Interviewer: Which surface of the target does the binder cover?

Designer: A mostly helical patch near the C-terminus of a DnaA C-terminal domain-containing protein from a Flavobacteriaceae bacterium. The structures and binding effects described here are all inferred by computation, and none has been measured.

Interviewer: The target sequence is MTNNLYLNVGYLNDKDGKAQQEMTQKKALAITKERVKLMGYNWNELKSAKRHRHLTDMRKVVCSYLYDNRWTFPQIGKLLKMDHSSAIYHRRTFNELLQTDDQIQTLWLQFKNIQ

The starting minibinder, 64 residues long, is SENPSPAEMALRVPIMRKLARKAFRKGDRGHVAILRQIAAQNPDLQKTFDEADAEFLAQGGKPQ

How do they meet?

Designer: The binder's first helix lies along target Asp102, Gln105, Trp108 and Leu109, while its second meets Thr106, Leu109, Gln110 and Asn113. Each design is compared with the incumbent, the best so far.

Interviewer: Take L11F with L19F, both in the first helix. Leu11 rests on target Trp108, and Leu19 on target Asp102, Gln105 and Thr106.

Designer: Predicted binding is far weaker, and no reliable bound arrangement emerges. The rings may be too bulky, though either change could be responsible.

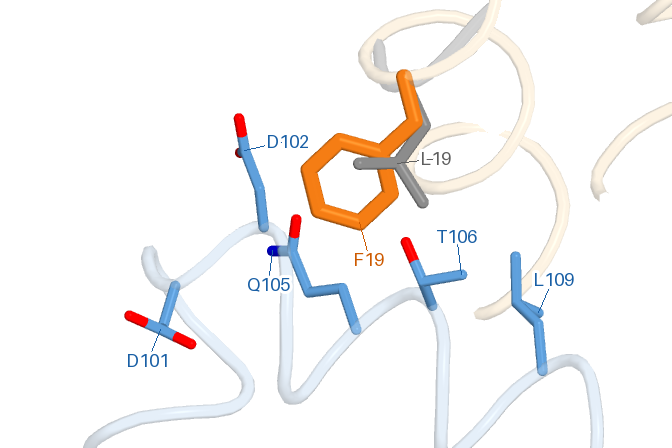
L19F overlaid on the incumbent's pose near target Asp102, Gln105 and Thr106, with the old side chain gray, the new one orange and target residues blue. Only one of the repeated predictions is pictured each time, with dashes for its possible hydrogen bonds; the text goes by what most predictions agree on, which may be fewer bonds.

Interviewer: What about E8Q with I38M? In the first helix, Glu8 forms a salt bridge with target Lys112; in the second, Ile38 touches target Leu109, Gln110 and Asn113.

Designer: Computed binding goes down sharply. Gln8 finds no lasting partner, while Met38 still reaches the same residues. Binder Gln41 gains a hydrogen bond to Asn113 and Arg12 loses its own. The missing charge pair is a plausible cost, but the changes cannot be separated.

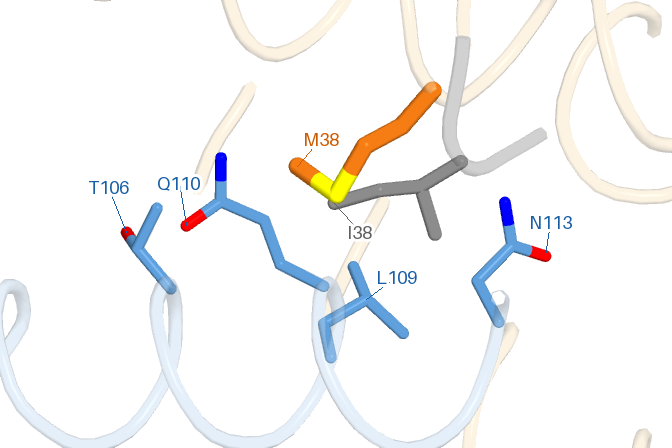
I38M beside target Leu109, Gln110 and Asn113.

Interviewer: And I15V with K18Y, in the first helix? Ile15 sits against target Gln105, Trp108 and Leu109. Lys18 pairs with target Asp102 and hydrogen-bonds to Gln105 and the Thr100 backbone.

Designer: The modelled interaction gets much weaker. Val15 keeps its neighbours, but Tyr18 only grazes the target, and binder Leu11 leaves Trp108. Looser packing and lost polar bonds may both contribute.

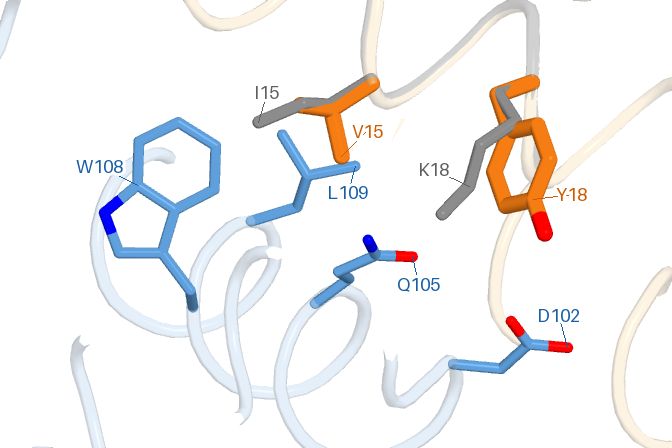
I15V and K18Y near target Asp102, Gln105, Trp108 and Leu109, with the old binder overlaid on the new pose.

Interviewer: Consider L11R with Q41K. Leu11 contacts target Trp108, and Gln41, in the second helix, contacts target Asn113.

Designer: The pair is predicted to be deleterious. Both contacts survive, so they don't explain it. Extra positive charge may be unwelcome on a face bearing target Lys112.

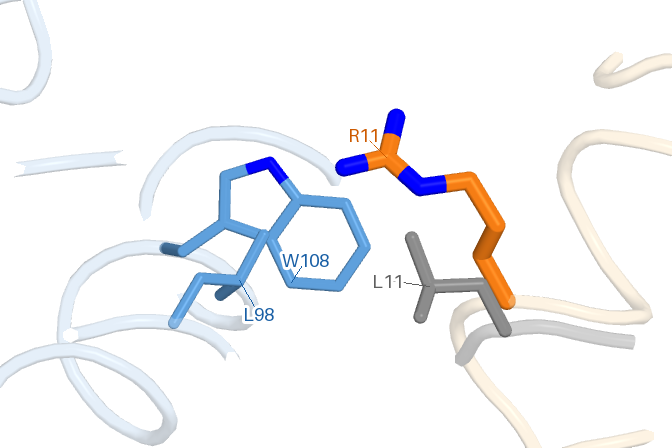
L11R beside target Leu98 and Trp108.

Interviewer: How about L19H with L45R? Leu19 lies over target Asp102, Gln105 and Thr106, while Leu45, in the third helix, just brushes target Asn113.

Designer: Computed binding falls steeply, and the binder cannot be placed with confidence. Both changes swap leucine for something polar, which may disturb the interface or the binder's fold.

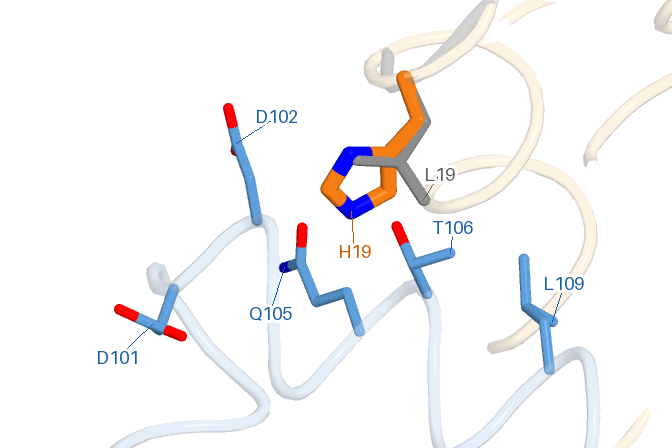
L19H overlaid on the incumbent's pose near target Asp102, Gln105 and Thr106.

Interviewer: What of R12K with L19I? Arg12, in the first helix, lies on target Trp108 and Leu109, hydrogen-bonds to Asn113 and sits near the like-charged Lys112. Leu19 has its usual neighbours, Asp102, Gln105 and Thr106.

Designer: Predicted binding is weaker. Both replacements keep the packing, and Lys12 keeps the hydrogen bond, but binder Lys18 loses its salt bridge to Asp102. Isoleucine's branching near the backbone might shift the fit.

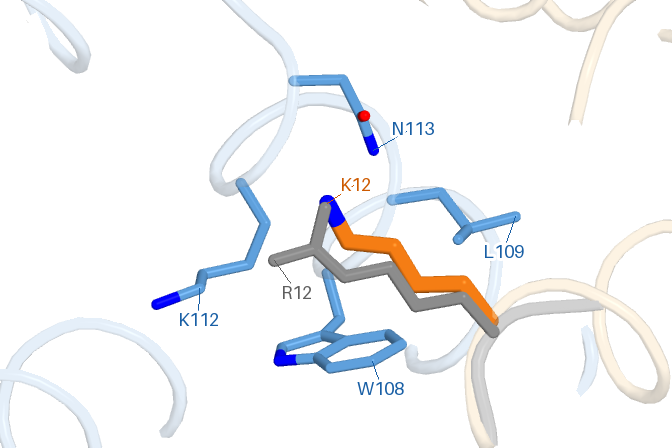
R12K among target Trp108, Leu109, Lys112 and Asn113.

Interviewer: And S1L? Ser1, on the binder's N-terminal loop, hardly reaches target Arg35.

Designer: That is predicted to be neutral. Leu1 makes no persistent contact, so this tip probably contributes little.

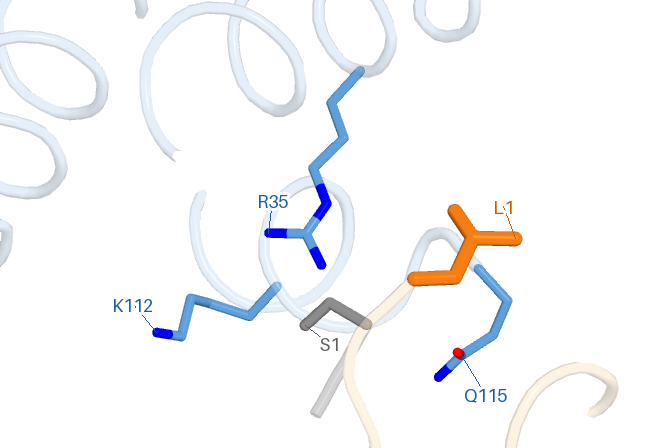
S1L with target Arg35, Lys112 and Gln115.

Interviewer: What does R12E do? Again, Arg12 touches target Trp108, Leu109 and Asn113, close to Lys112.

Designer: The modelled interaction gets much stronger, and this design becomes the incumbent. Glu12 preserves the packing and the hydrogen bond to Asn113, and the likely benefit is relief of repulsion from Lys112. Binder Asn42 now also bonds to Asn113, and Gln41 to the target's Gln115 backbone, although Ile38 slips off Asn113.

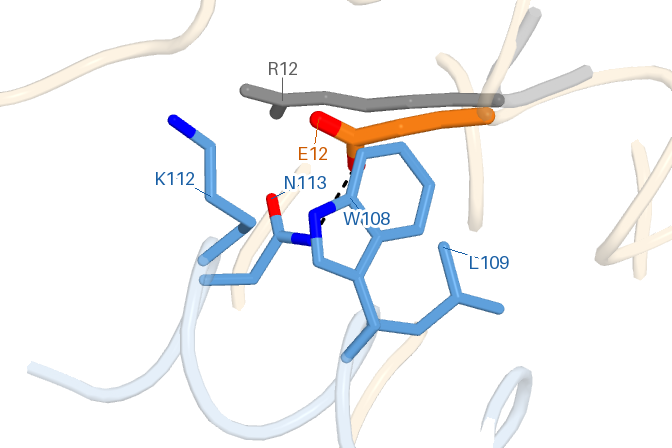
R12E among target Trp108, Leu109, Lys112 and Asn113.

Interviewer: With that carried forward, take E12V and L45M. Glu12 lies on target Trp108 and Leu109 and bonds to Asn113, which Leu45 scarcely contacts.

Designer: Computed binding goes down a long way. Met45 reaches Leu109 and Asn113, and Val12 still packs, but valine's side chain cannot hydrogen-bond. The bonds from binder Gln41 and Asn42 vanish too, so the polar network around Asn113 seems to unravel, through either change or both.

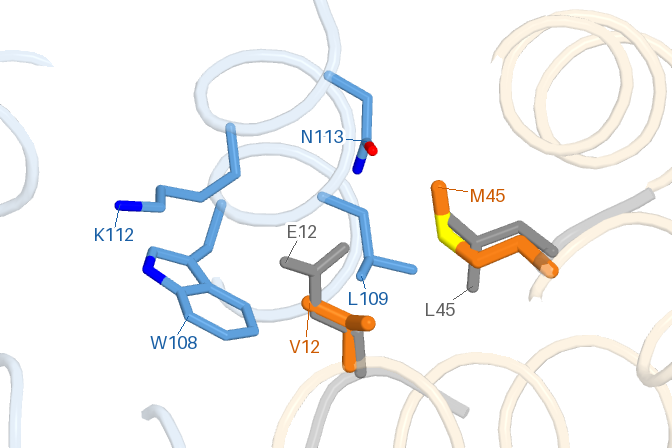
E12V and L45M near target Trp108, Leu109, Lys112 and Asn113.

Interviewer: What about E12Q with L19F? Glu12 meets target Trp108, Leu109 and Asn113; Leu19 meets Asp102, Gln105 and Thr106.

Designer: Together they are predicted to be deleterious. Gln12 retains glutamate's contacts, and binder Glu2 gains target Tyr65 and Lys112. However, Phe19 loses Thr106, as does binder His31, and binder Lys22 no longer packs against Asp102. Those losses suggest that the ring fits poorly.

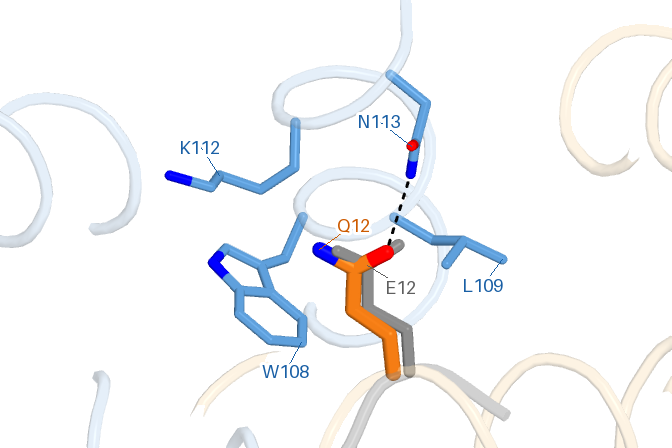
E12Q among target Trp108, Leu109, Lys112 and Asn113.

Interviewer: And E2L with K18S? Glu2, in the N-terminal loop, touches target Ile31. Lys18 bonds to target Asp102 and Gln105.

Designer: Predicted binding is about the same, so the incumbent stays. Leu2 settles on target Lys27, Ala28 and Ile31, while Ser18 has no stable contact. Either the lysine's bonds matter less than they appear to, or the new packing offsets their loss.

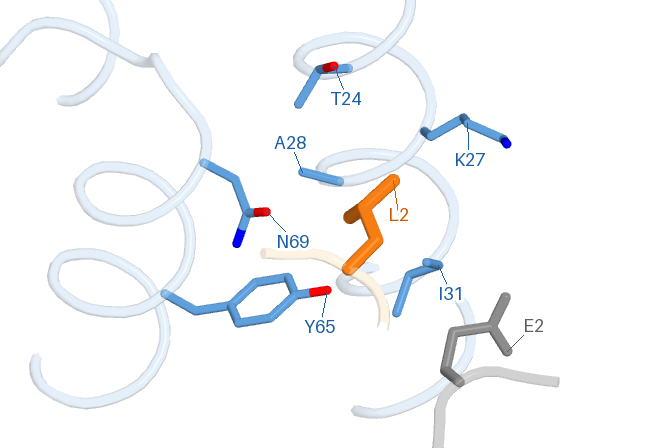
E2L near target Lys27, Ala28 and Ile31, with the old binder overlaid on the new pose.

Interviewer: What about L19R alone, replacing the leucine over target Asp102, Gln105 and Thr106?

Designer: It is predicted to be strongly deleterious. Arg19 bonds to Asp102 and Gln105, but binder Lys18 loses those same bonds, and position 19 no longer covers Thr106. The arginine apparently takes over its neighbour's partners while giving up leucine's fit.

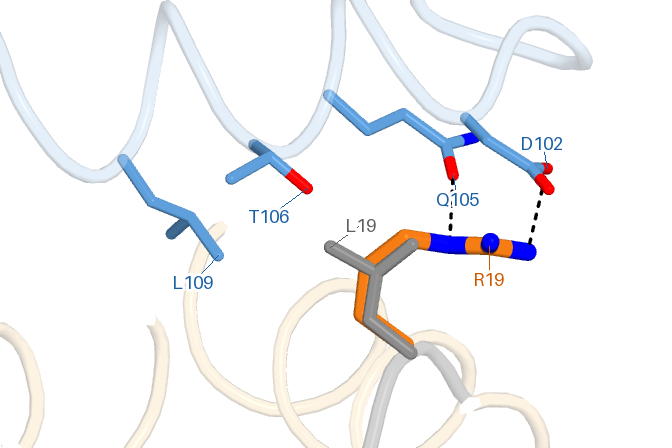
L19R beside target Asp102, Gln105, Thr106 and Leu109.

Interviewer: How do E2N and D53E fare? Glu2 rests on target Ile31, and Asp53, in the third helix, has no regular partner on the target.

Designer: Computed binding is essentially unchanged. Asn2 makes a backbone hydrogen bond with target Arg35, and Glu53 stays out of contact. Both positions seem peripheral.

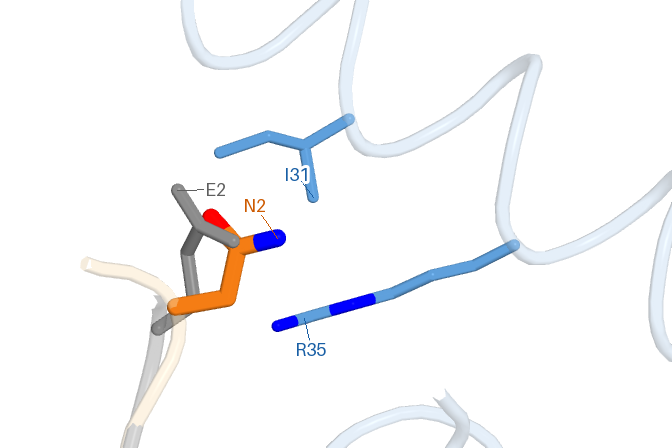
E2N beside target Ile31 and Arg35.

Interviewer: And L19M, where the leucine touches target Asp102, Gln105 and Thr106?

Designer: Predicted binding is much weaker. Met19 touches the same residues, yet binder Lys18 trades Asp102 and Gln105 for the target's Gln99 backbone, and Gln41 loses its bond to Gln115. Hydrophobicity alone appears insufficient; leucine's shape may help seat the binder.

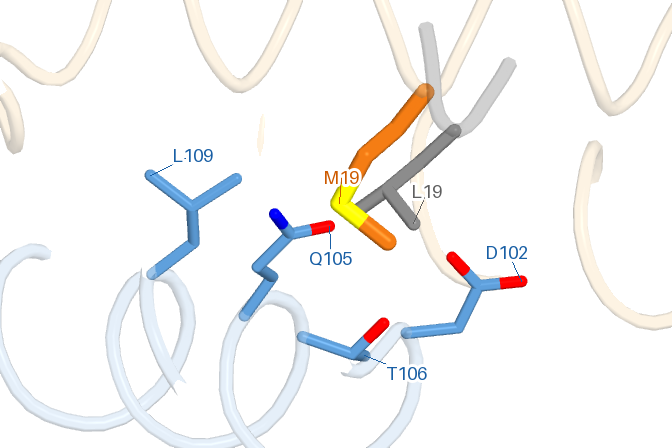
L19M beside target Asp102, Gln105, Thr106 and Leu109.

Interviewer: Consider E2Y with I15M. Glu2 contacts target Ile31, and Ile15 now sits among target Leu98, Gln105, Trp108 and Leu109.

Designer: The combination is predicted to be neutral and is not kept. Tyr2 only skims target Arg35 and Lys112. Met15 loses Trp108 but holds the rest, suggesting some latitude for a nonpolar side chain here.

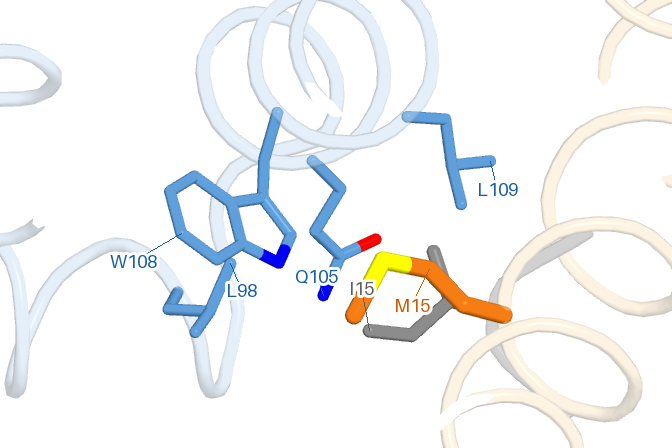
I15M among target Leu98, Gln105, Trp108 and Leu109.

Interviewer: What about Q41L? Gln41 lies against target Asn113 and hydrogen-bonds to the Gln115 backbone.

Designer: The modelled interaction holds roughly steady, leaving the incumbent in place. Leu41 rests on target Asn113 and Ile114, so nonpolar contact may substitute for the hydrogen bond.

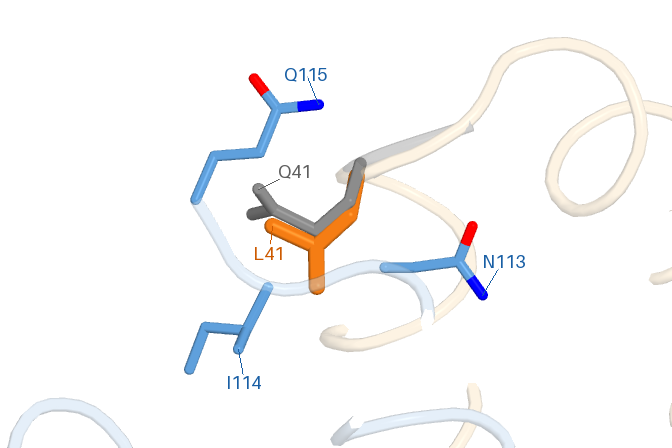
Q41L beside target Asn113, Ile114 and Gln115.

Interviewer: And L19Q? The leucine's partners, target Asp102, Gln105 and Thr106, are all polar.

Designer: Computed binding goes down. Gln19 hydrogen-bonds to each, but binder Lys18 loses its bonds to Asp102 and Gln105, and Gln41 its bond to Gln115. Polar residues also present carbon surfaces, and covering those with leucine may be worth more than bonds that must compete with water.

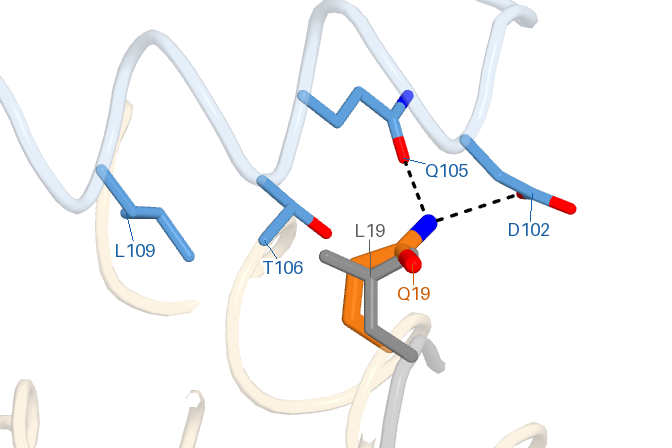
L19Q beside target Asp102, Gln105, Thr106 and Leu109.

Interviewer: What happens with E12Q and P14A? Glu12 touches target Trp108 and Leu109 and bonds to Asn113. Pro14, within the first helix, has no sustained target contact.

Designer: Predicted binding is stronger, making this the new incumbent. Gln12 keeps those contacts, and Ala14 stays clear of the target. Binder Glu2 gains a salt bridge with target Arg35 and a hydrogen bond to Tyr65, while Gln41 loses its bond to the Gln115 backbone. Replacing proline may steady the helix, but neither change appears alone, so the credit cannot be divided.

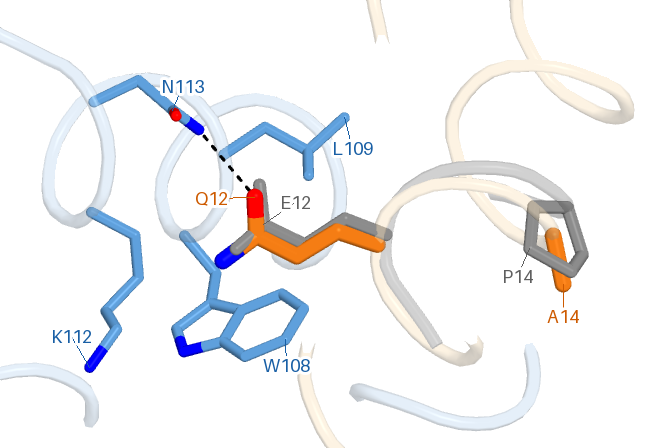
E12Q and P14A, with target Trp108, Leu109, Lys112 and Asn113.

Interviewer: Which design is best overall?

Designer: That one, carrying R12Q and P14A relative to the start. Its predicted binding is far stronger than the starting binder's, and its interface is modelled with confidence.

Its sequence is SENPSPAEMALQVAIMRKLARKAFRKGDRGHVAILRQIAAQNPDLQKTFDEADAEFLAQGGKPQ

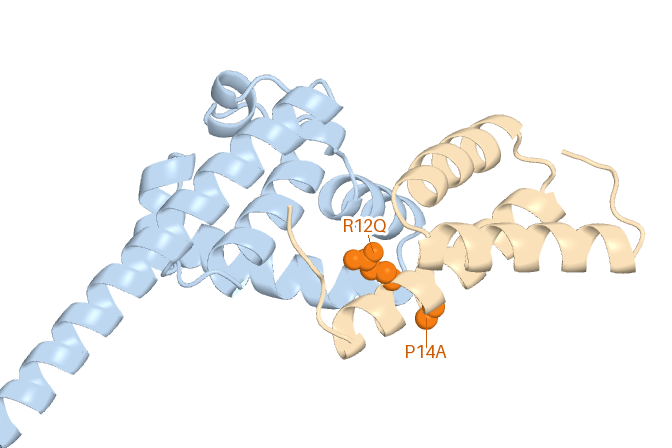
The final complex, with the target pale blue, the binder pale orange and the side chains that differ from the start as orange spheres.

Interviewer: So what does this target want from a binder?

Designer: The predictions favor nonpolar cover for target Trp108 and Leu109, supplied by binder Leu11, Ile15, Met16 and Ile38. They particularly favor leucine at binder position 19, over target Asp102, Gln105 and Thr106: arginine, methionine and glutamine each weaken computed binding on their own, and designs with phenylalanine, histidine or isoleucine there also fall behind.

At binder position 12, they favor glutamate or glutamine, which can pack and hydrogen-bond to target Asn113 without putting positive charge beside Lys112. Around that core, the best design sets Glu2 and Glu8 against the target's positive charges, and Lys18 and Lys22 against Asp102, though Lys18 may be dispensable. Alanine in place of Pro14 may help the helix, and positions 1, 2, 41 and 53 look tolerant.

The predictions argue against positive charge near target Lys112, against disrupting the hydrogen bonds around Asn113, and against trading a well-fitting leucine for extra polar bonds.